# Antibody variants against an FeS cluster biogenesis domain-containing protein

The target was an FeS cluster biogenesis domain-containing protein from the Parcubacteria group, possibly a single domain of it.

Target sequence: MTFFVADDAFDYIVEARNNAGKQHCDYMRVYIREDVKSCCGPAYGFEFAEYSEPQDYYLPFEKRGVGILRVLIDPKWKDILNNVEIVLVDMPMVPMGKGLKIKNPNVRSKCACGN

Starting Fv, heavy (H:) and light (L:) chains each numbered sequentially: VH: EVQLQQSGAELVRAGSSVKMSCKASGYTFTKYKMNWVKQRPGQGLEWIGYILPSTDYIKYNEKFKGKTTLTVDKSSSTAYMQLRSLTSEDSAVYFCARYDMNLPGGALDYWGQGTTLTVSS VL: DIQMTQTTSSLSASLGDRVTISCRASQDIKNPLNWYQQKPDGTVKLLIYYASRLFSGVPSRFSGSGSGTDYSLTISNLEQEDIATYFCQQDINKPLTFGGGTKLEIK

Predicted structure:
């Protein structure tokens, strides 16, 4: 399984973990939100976690001078999350003006919602 | 350059408590989990738990919960482990070790020299 | 808890030999597998992390390999200073767990 994290998204995630007081969490779980409807492909979730599950895909990322990010993916999302990239994008609708987005080659770009 | 200096050997009576120290130098103490590991003579290694000095978050191995208390003094860059209700099973060498999550997968990259605890009947 | 097994508790070899120390996990640990060296004086040092990556300052005659449940540490061109006990340790989940150790002696 392959997975990518953009350089500026890495920095954003590490800072978000620190700001949330989650520095003890070794992992970040990336998943599909089953409780949310989306008009433009899957709704994604990100959660800092202390534990992995034995079946999880484990994907370490490192950036010298910043730290390491340990991504966990449940095998049930293997096909839809394969070859995706976490990117940092401008989000003028949120207070910080930036947020994380998943670039997903497994999702067809047929949406008219403006995502 | 990274150094973990542990307190000296202890000889204590069964039923009492002991508190040992681990003084860190050569790195930013608050950025790394401080772990503790037990080694009985001729035996393997057992992970006791860690404390994250920046948040005081503690994770214990369930086996040692109730036996141990982990604390830190950030001003002196020193971690402490207290063992209570001592028995002969607590006679061991105790190591502090720094957890480096900047290594892929993580590892205990630097270890103290160990503190020998002997519990007398 | 993930059980780590080193079936060989002691090993005797000659200077210049190549030795391999095995470690088996009770389940797939996805490569966060570390190797530590404990010298006879009790000092412990990290050798290998993430199954095969050499820690800073460790001689290149040390190497690690493996995946899934089966891992090994290889010491090529054995030297006198390599007299030690070697421990594997999984780092995929808590509690962190160690193998029972393999004591290396040189004839």
């Amino acid at each position: 399984m392959t997975f990518f994290v953009a350089d500026d998204a890495f920095d954003y995630i590490v800072e978000a973990r620190n700001n949330a007081g989650k520095q003890h969490c070794d992992y970040m779980r990336v998943y599909i939100r089953e409780d949310v409807k989306s008009c433009c492909g899957p709704a994604y979730g990100f959660e800092f976690a202390e534990y992995s599950e034995p079946q999880d895909y484990y994907l370490p990322f490192e950036k010298r001078g910043v730290g390491i990010l340990r991504v966990l993916i449940d095998p049930k999302w293997k096909d839809i999350l394969n070859n995706v990239e976490i990117v940092l994008v401008d989000m003028p609708m949120v207070p910080m003006g930036k947020g994380l987005k998943i670039k997903n080659p497994n999702v067809r770009s047929k949406c008219a919602c403006g995502n | 350059e990274v150094q973990l200096q542990q307190s000296g050997a202890e000889l204590v009576r069964a039923g009492s408590s002991v508190k040992m120290s681990c003084k860190a130098s050569g790195y930013t103490f608050t950025k790394y989990k401080m772990n503790w590991v037990k080694q009985r003579p001729g035996q393997g290694l057992e992970w006791i738990g860690y404390i994250l000095p920046s948040t005081d978050y503690i994770k214990y191995n369930e086996k040692f919960k109730g036996k141990t208390t982990l604390t830190v003094d950030k001003s002196s860059s020193t971690a402490y482990m207290q063992l209570r209700s001592l028995t002969s099973e607590d006679s061991a060498v105790y190591f502090c070790a720094r957890y480096d999550m900047n290594l892929p997968g993580g590892a205990l990259d630097y270890w103290g020299q160990g503190t020998t605890l002997t519990v007398s009947s | 808890d993930i059980q780590m097994t080193q079936t060989t508790s002691s090993l005797s070899a000659s200077l210049g030999d190549r030795v391999t120390i095995s470690c088996r996990a009770s389940q797939d640990i996805k490569n966060p597998l570390n190797w530590y060296q404990q010298k006879p004086d009790g000092t412990v040092k990290l050798l290998i992390y993430y199954a095969s990556r050499l820690f800073s300052g460790v001689p290149s005659r040390f190497s690690g390999s493996g995946s899934g449940t089966d891992y090994s540490l290889t010491i090529s061109n054995l030297e006198q200073e390599d007299i030690a006990t070697y421990f594997c340790q999984q780092d995929i989940n808590k509690p962190l767990t160690f193998g029972g150790g393999t004591k290396l002696e040189i004839k």

Every structure and effect on binding described here was computed, and none was measured.

## The heavy-chain loops

H:p.Met101Arg + H:p.Pro104Leu, in CDR-H3, was predicted to be helpful and became the parent. Methionine had only grazed the target, whose residues carry no prefix here. Arginine formed a salt bridge with Asp26 and hydrogen-bonded to the Gln23 backbone, despite lying near positive Arg17, while its own backbone bonded to Arg70. Leucine kept proline's packing against Ile68 and exchanged Glu62 for Pro60. Nearby, H:Lys59 gained a salt bridge with Glu50. Either substitution could have driven the gain.

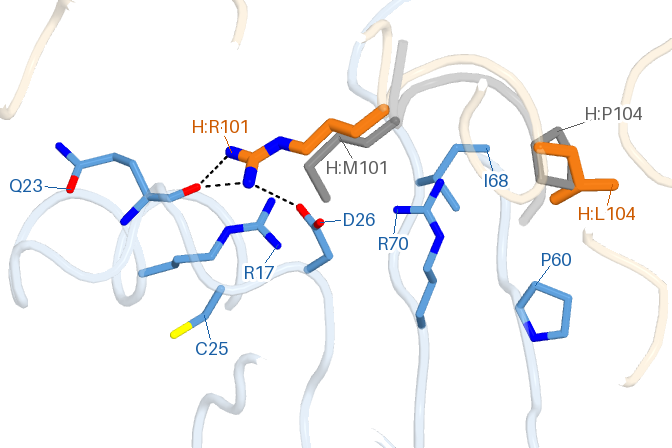
H:p.Met101Arg + H:p.Pro104Leu, with old side chains gray, new ones orange and target residues, including Asp26, Pro60 and Ile68, blue. Dashes in these pictures mark polar contacts in a single prediction; a bond that most other predictions lack is treated as absent in the text.

With H:p.Leu52Thr + H:p.Tyr57Ser, in CDR-H2, predicted binding was weaker. Both smaller residues still touched His24, but threonine lost Gln23, and serine lost the packing and hydrogen bond to Glu50. The H:Lys59 salt bridge also disappeared.

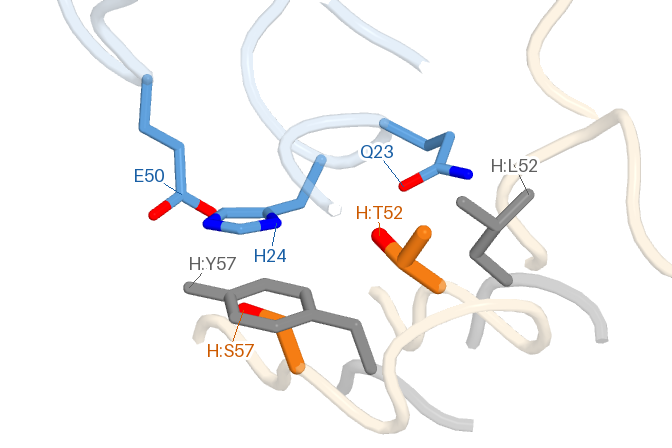
H:p.Leu52Thr + H:p.Tyr57Ser beside target Gln23, His24 and Glu50.

H:p.Tyr57Ser + H:p.Leu104Tyr was strongly disfavored by the calculation. Serine hydrogen-bonded to His24 but again gave up Glu50. The new tyrosine added Glu62 to leucine's contacts with Pro60 and Ile68, so touching more residues did not rescue the pair.

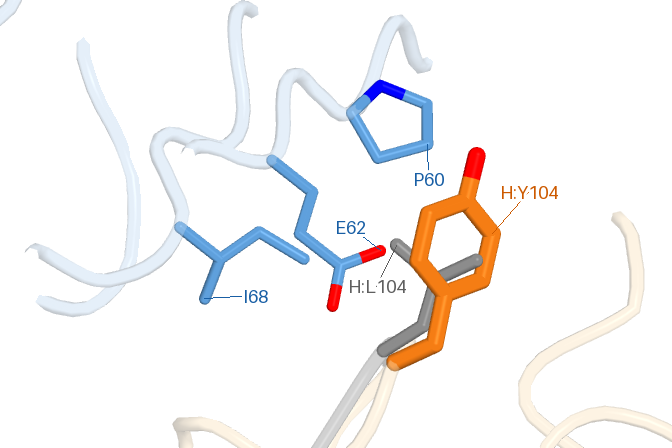
H:p.Leu104Tyr with target Pro60, Glu62 and Ile68.

H:p.Tyr57Phe + H:p.Leu103Val was predicted to be harmless, and the parent was retained. Phenylalanine lost the hydrogen bond to Glu50 but still lay against it and His24, suggesting that the ring mattered more than the hydroxyl. Valine preserved the bond to Arg70, which came from the backbone at H:103.

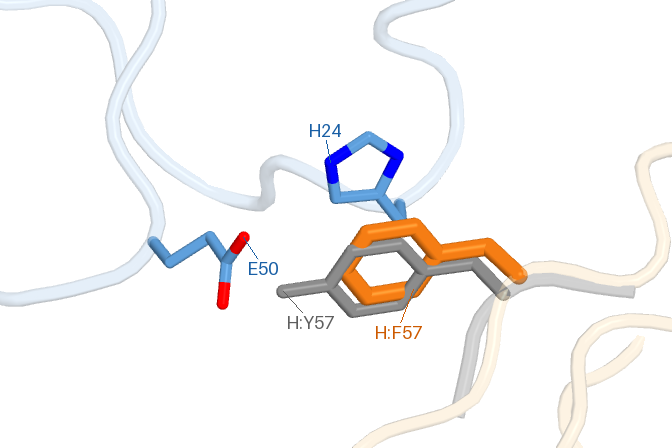
H:p.Tyr57Phe with target His24 and Glu50.

The modelled interface deteriorated with H:p.Arg101Lys. Lysine kept the charge near Arg17 and the backbone bond to Arg70, but lost Asp26 and Gln23, and H:Lys59 lost its salt bridge. Arginine's longer reach and broad guanidinium group probably offered what charge alone could not.

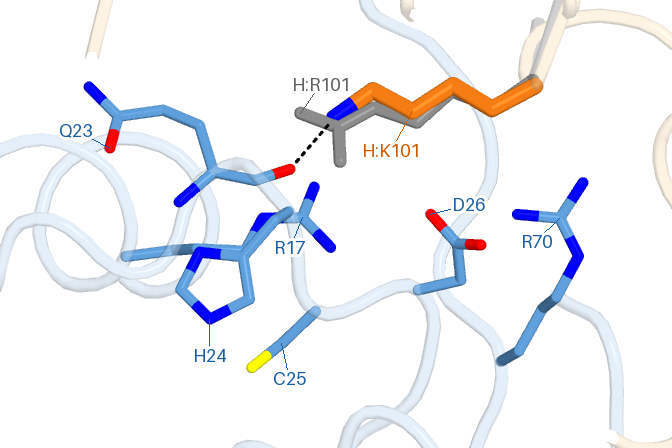
H:p.Arg101Lys among target Arg17, Gln23, Asp26 and Arg70.

## Around the target's Tyr58 and His24

H:p.Gly105Asp + L:p.Ile92Met made predicted binding much weaker. Unlike glycine, aspartate hydrogen-bonded to Tyr58 and formed a salt bridge with Arg70. However, the bonds from H:Leu103 to Arg70 and from H:Arg101 to Gln23 vanished, as did the H:Lys59 salt bridge. In CDR-L3, methionine kept Tyr27 and Tyr58 but lost a backbone bond to Ser52. The new contacts may have come at the expense of existing ones.

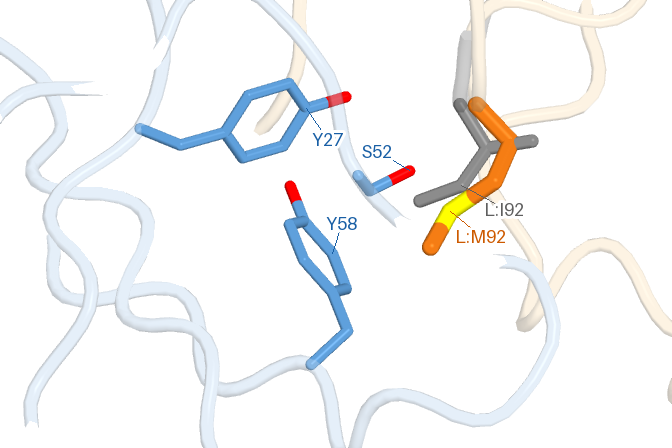
L:p.Ile92Met with target Tyr27, Ser52 and Tyr58.

For H:p.Leu52Trp + H:p.Tyr99Phe, the modelled interface deteriorated sharply. Tryptophan contacted Gln23 and His24 as leucine had, and H:99 in CDR-H3 remained barely in reach of Asp26. Beyond the loss of the H:Lys59 salt bridge, the contacts did little to explain the drop.

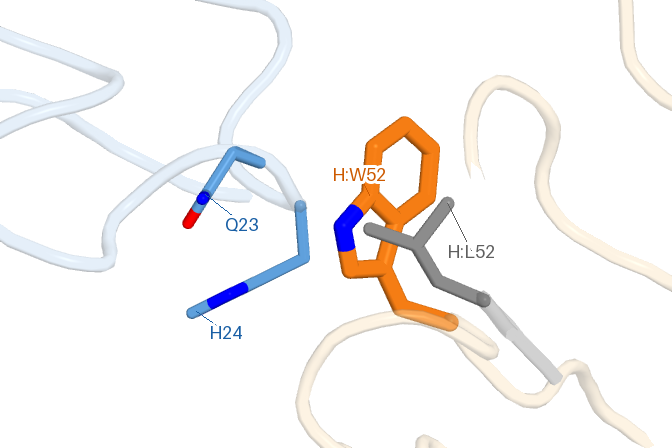
H:p.Leu52Trp against target Gln23 and His24.

The calculation disfavored H:p.Tyr57Glu + L:p.Lys30Gln. Glutamate kept His24 but lost Glu50, whose like charge could have repelled it. In CDR-L1, glutamine stayed against Tyr58 and traded lysine's hydrogen bond to the Pro54 backbone for bonds to the Asp56 and Tyr58 backbone.

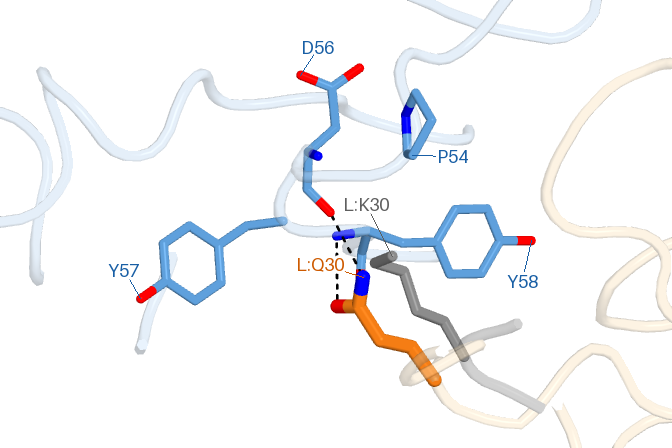
L:p.Lys30Gln near target Pro54, Asp56 and Tyr58.

L:p.Tyr50Phe, in CDR-L2, left predicted binding about the same and was not adopted. Tyrosine had only brushed Tyr58 and Pro60, whereas phenylalanine settled against Tyr58. The hydroxyl appeared dispensable.

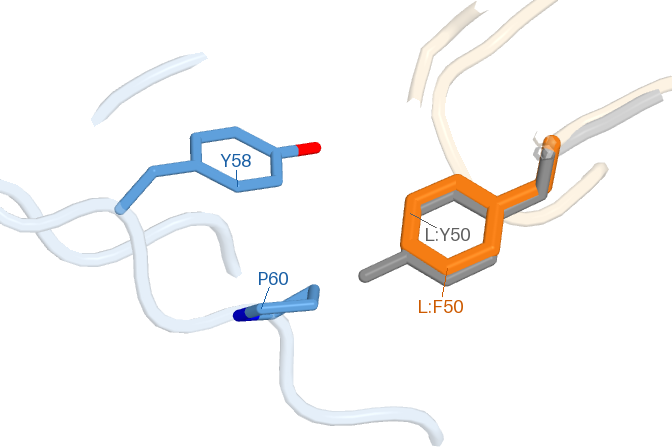
L:p.Tyr50Phe beside target Tyr58 and Pro60.

H:p.Leu104Ile + L:p.Lys30Met was predicted to be harmful. Isoleucine, which branches closer to the backbone, kept Pro60 but lost Ile68. Methionine rested on Asp56, giving up both the Pro54 hydrogen bond and the Tyr58 packing. Either loss could have been responsible.

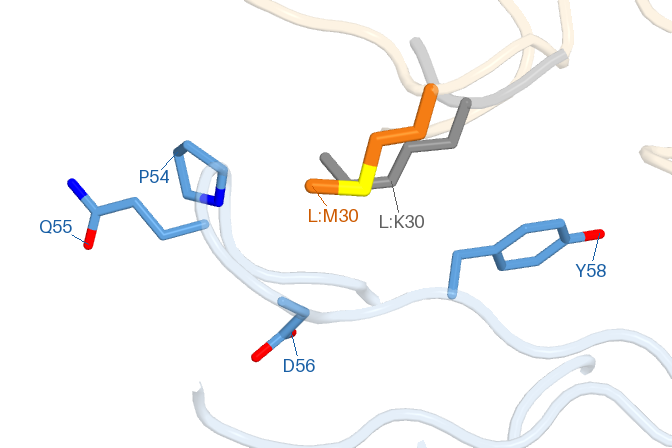
L:p.Lys30Met near target Pro54, Asp56 and Tyr58.

Predicted binding was weaker with H:p.Tyr57Arg + H:p.Arg101Asn. The new arginine formed a salt bridge with Glu50, but H:Lys59 lost its bonds to Glu50 and Tyr51, so one cation seemed simply to replace another. Short, neutral asparagine kept only the backbone bond to Arg70, leaving Asp26 and Gln23.

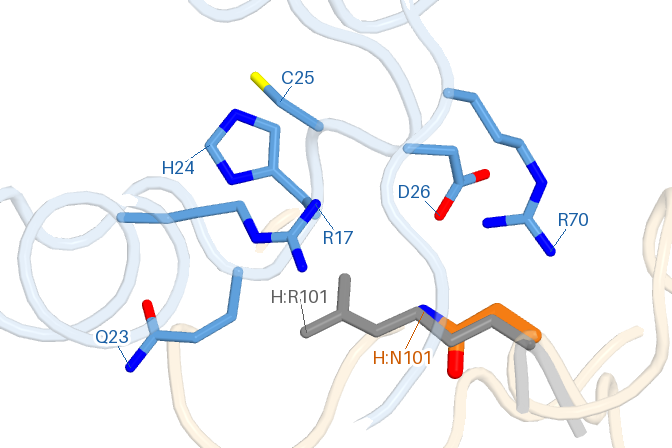
H:p.Arg101Asn among target Arg17, Gln23, Asp26 and Arg70.

H:p.Arg101Glu + L:p.Tyr50Phe was disfavored by the calculation. Glutamate touched Ile68 but set a negative charge beside Asp26 in place of the salt bridge, and H:Lys33 lost its hold on His24. Phenylalanine lay against Tyr58 and Pro60. Since it had been harmless alone, the charge reversal was the likely cause.

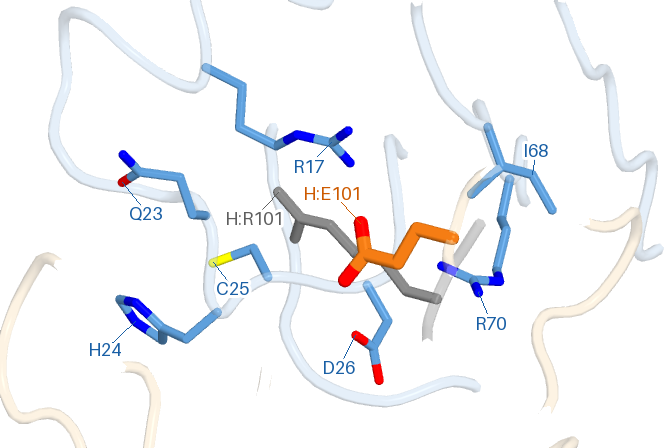
H:p.Arg101Glu with target Arg17, Asp26, Ile68 and Arg70.

## The margins of the CDR3 loops

The modelled interface improved with L:p.Asp91Ser, which became the parent. Both residues barely reached Tyr27, so the effect was probably indirect. L:Lys30 gained a hydrogen bond to the Glu53 backbone and L:Asn93 gained one to Ser52, while L:Ile92 lost its own bond to Ser52. Removing a negative charge may have suited this acidic part of the target.

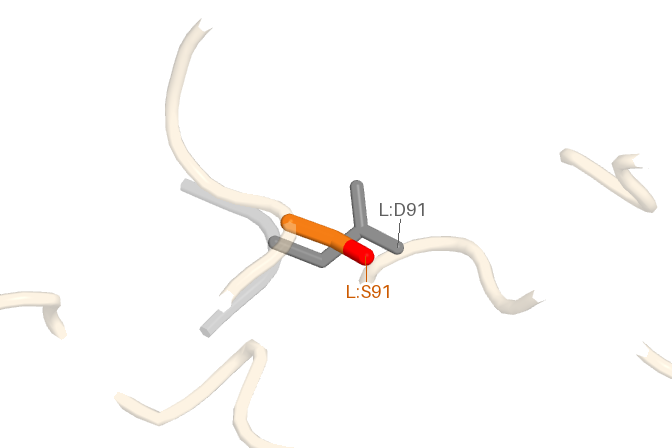
Close-up of L:p.Asp91Ser, with no target residue near enough to be drawn.

H:p.Asn102Asp was predicted to be harmful. Asparagine had skimmed Val66, Gly67 and Ile68, and aspartate skimmed only Gly67 and Ile68. L:Lys30 also lost its Glu53 bond. A charge without a partner may have been costly beside these nonpolar residues, though the contacts gave no clear explanation.

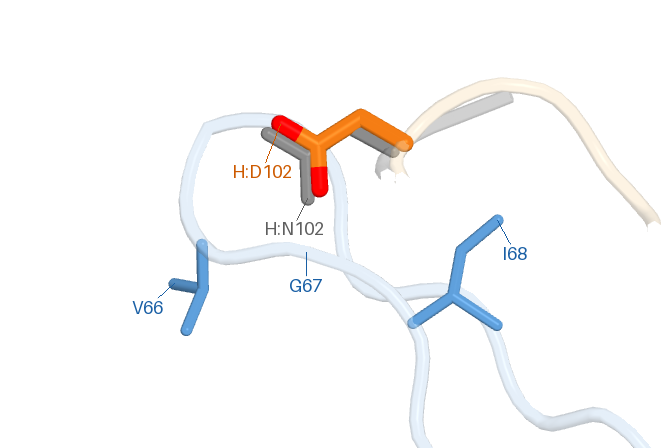
H:p.Asn102Asp near target Val66, Gly67 and Ile68.

With H:p.Gly105Ser, predicted binding was weaker. Glycine had lightly touched Tyr58 and Arg70, and serine only Arg70, although the H:Leu104 backbone gained a bond to that arginine. Together with the earlier aspartate variant, this suggested that the loop relied on glycine's small size or flexibility.

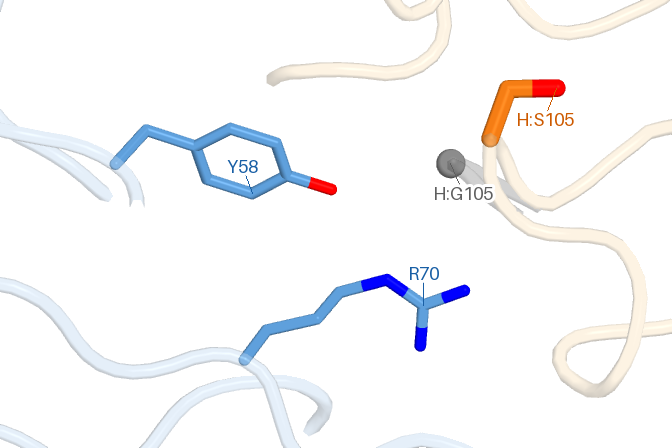
H:p.Gly105Ser with target Tyr58 and Arg70.

## The CDR1 and CDR2 loops

H:p.Tyr57Leu + L:p.Lys30Asn was predicted to be very harmful. In the parent, tyrosine had engaged His24 and Glu50, and lysine had engaged Glu53, Pro54 and Tyr58. The variant could not be placed on the target with confidence, so its contacts could not explain the result.

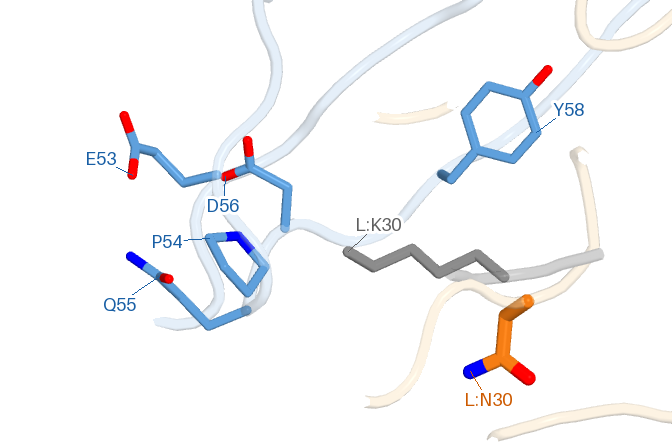
L:p.Lys30Asn with target Glu53, Pro54 and Tyr58.

The calculation favored H:p.Lys33Arg + L:p.Phe55Tyr, and it became the parent. In CDR-H1, arginine kept lysine's Asp26 salt bridge and His24 contacts, and added a hydrogen bond to the Gln23 backbone. H:Arg101 meanwhile shifted its bonding from the backbone of Gln23 and Cys25 to that of Ile68. Neither residue at L:55, in CDR-L2, made steady contact with the target. Arginine therefore offered the more direct explanation, but it was not tested alone.

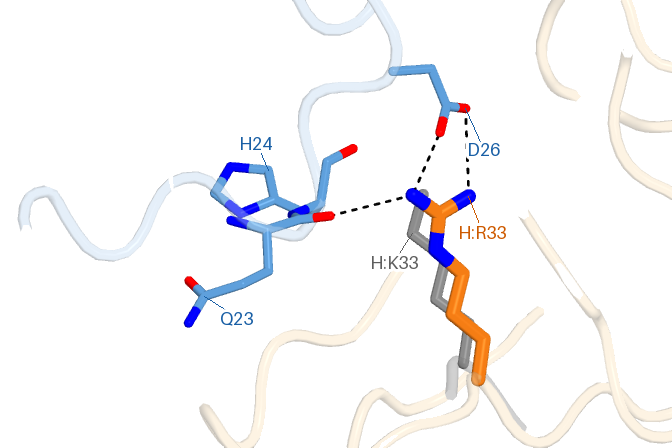
H:p.Lys33Arg with target Gln23, His24 and Asp26.

## The complex and the target's preferences

The best design carried H:p.Lys33Arg + H:p.Met101Arg + H:p.Pro104Leu + L:p.Asp91Ser + L:p.Phe55Tyr. Its interface was modelled with confidence, and its predicted binding was much stronger than that of the starting Fv.

Final sequence: VH: EVQLQQSGAELVRAGSSVKMSCKASGYTFTKYRMNWVKQRPGQGLEWIGYILPSTDYIKYNEKFKGKTTLTVDKSSSTAYMQLRSLTSEDSAVYFCARYDRNLLGGALDYWGQGTTLTVSS VL: DIQMTQTTSSLSASLGDRVTISCRASQDIKNPLNWYQQKPDGTVKLLIYYASRLYSGVPSRFSGSGSGTDYSLTISNLEQEDIATYFCQQSINKPLTFGGGTKLEIK

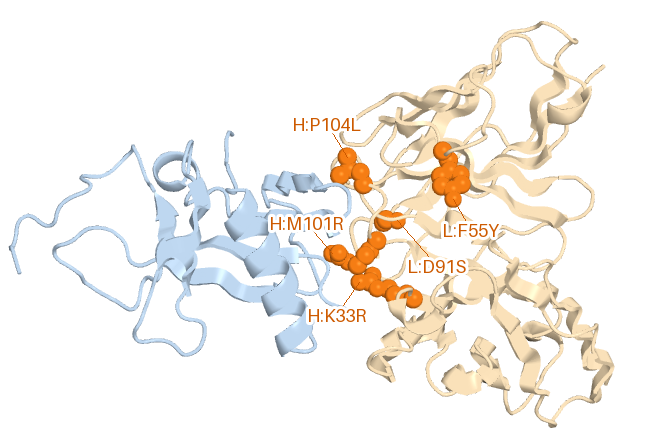
The final complex, with the target pale blue, the binder pale orange and side chains that differ from the start as orange spheres.

The predictions favored positive side chains facing the target's acidic residues. Asp26 was met by H:Arg33, H:Arg101 and L:Lys94, Glu50 by H:Lys59, and Glu62 by L:Arg53. Arginine, able to pair with a carboxylate and bond to nearby backbone, was preferred at H:101, where even lysine fell short.

For packing, the predictions favored an aromatic ring at H:57 against His24 and Glu50, leucine at H:52 beside Gln23, and leucine at H:104 across Pro60 and Ile68. Tyr58 was covered by L:Lys30, L:Pro32, L:Tyr50 and L:Ile92. The evidence for H:52, H:57, H:104 and L:30 came from paired substitutions and was therefore less certain.

At the margins, the calculation preferred serine to aspartate at L:91, asparagine to aspartate at H:102, and glycine at H:105. Every variant that introduced an acidic residue was disfavored, as were those that formed a new salt bridge while established bonds were lost.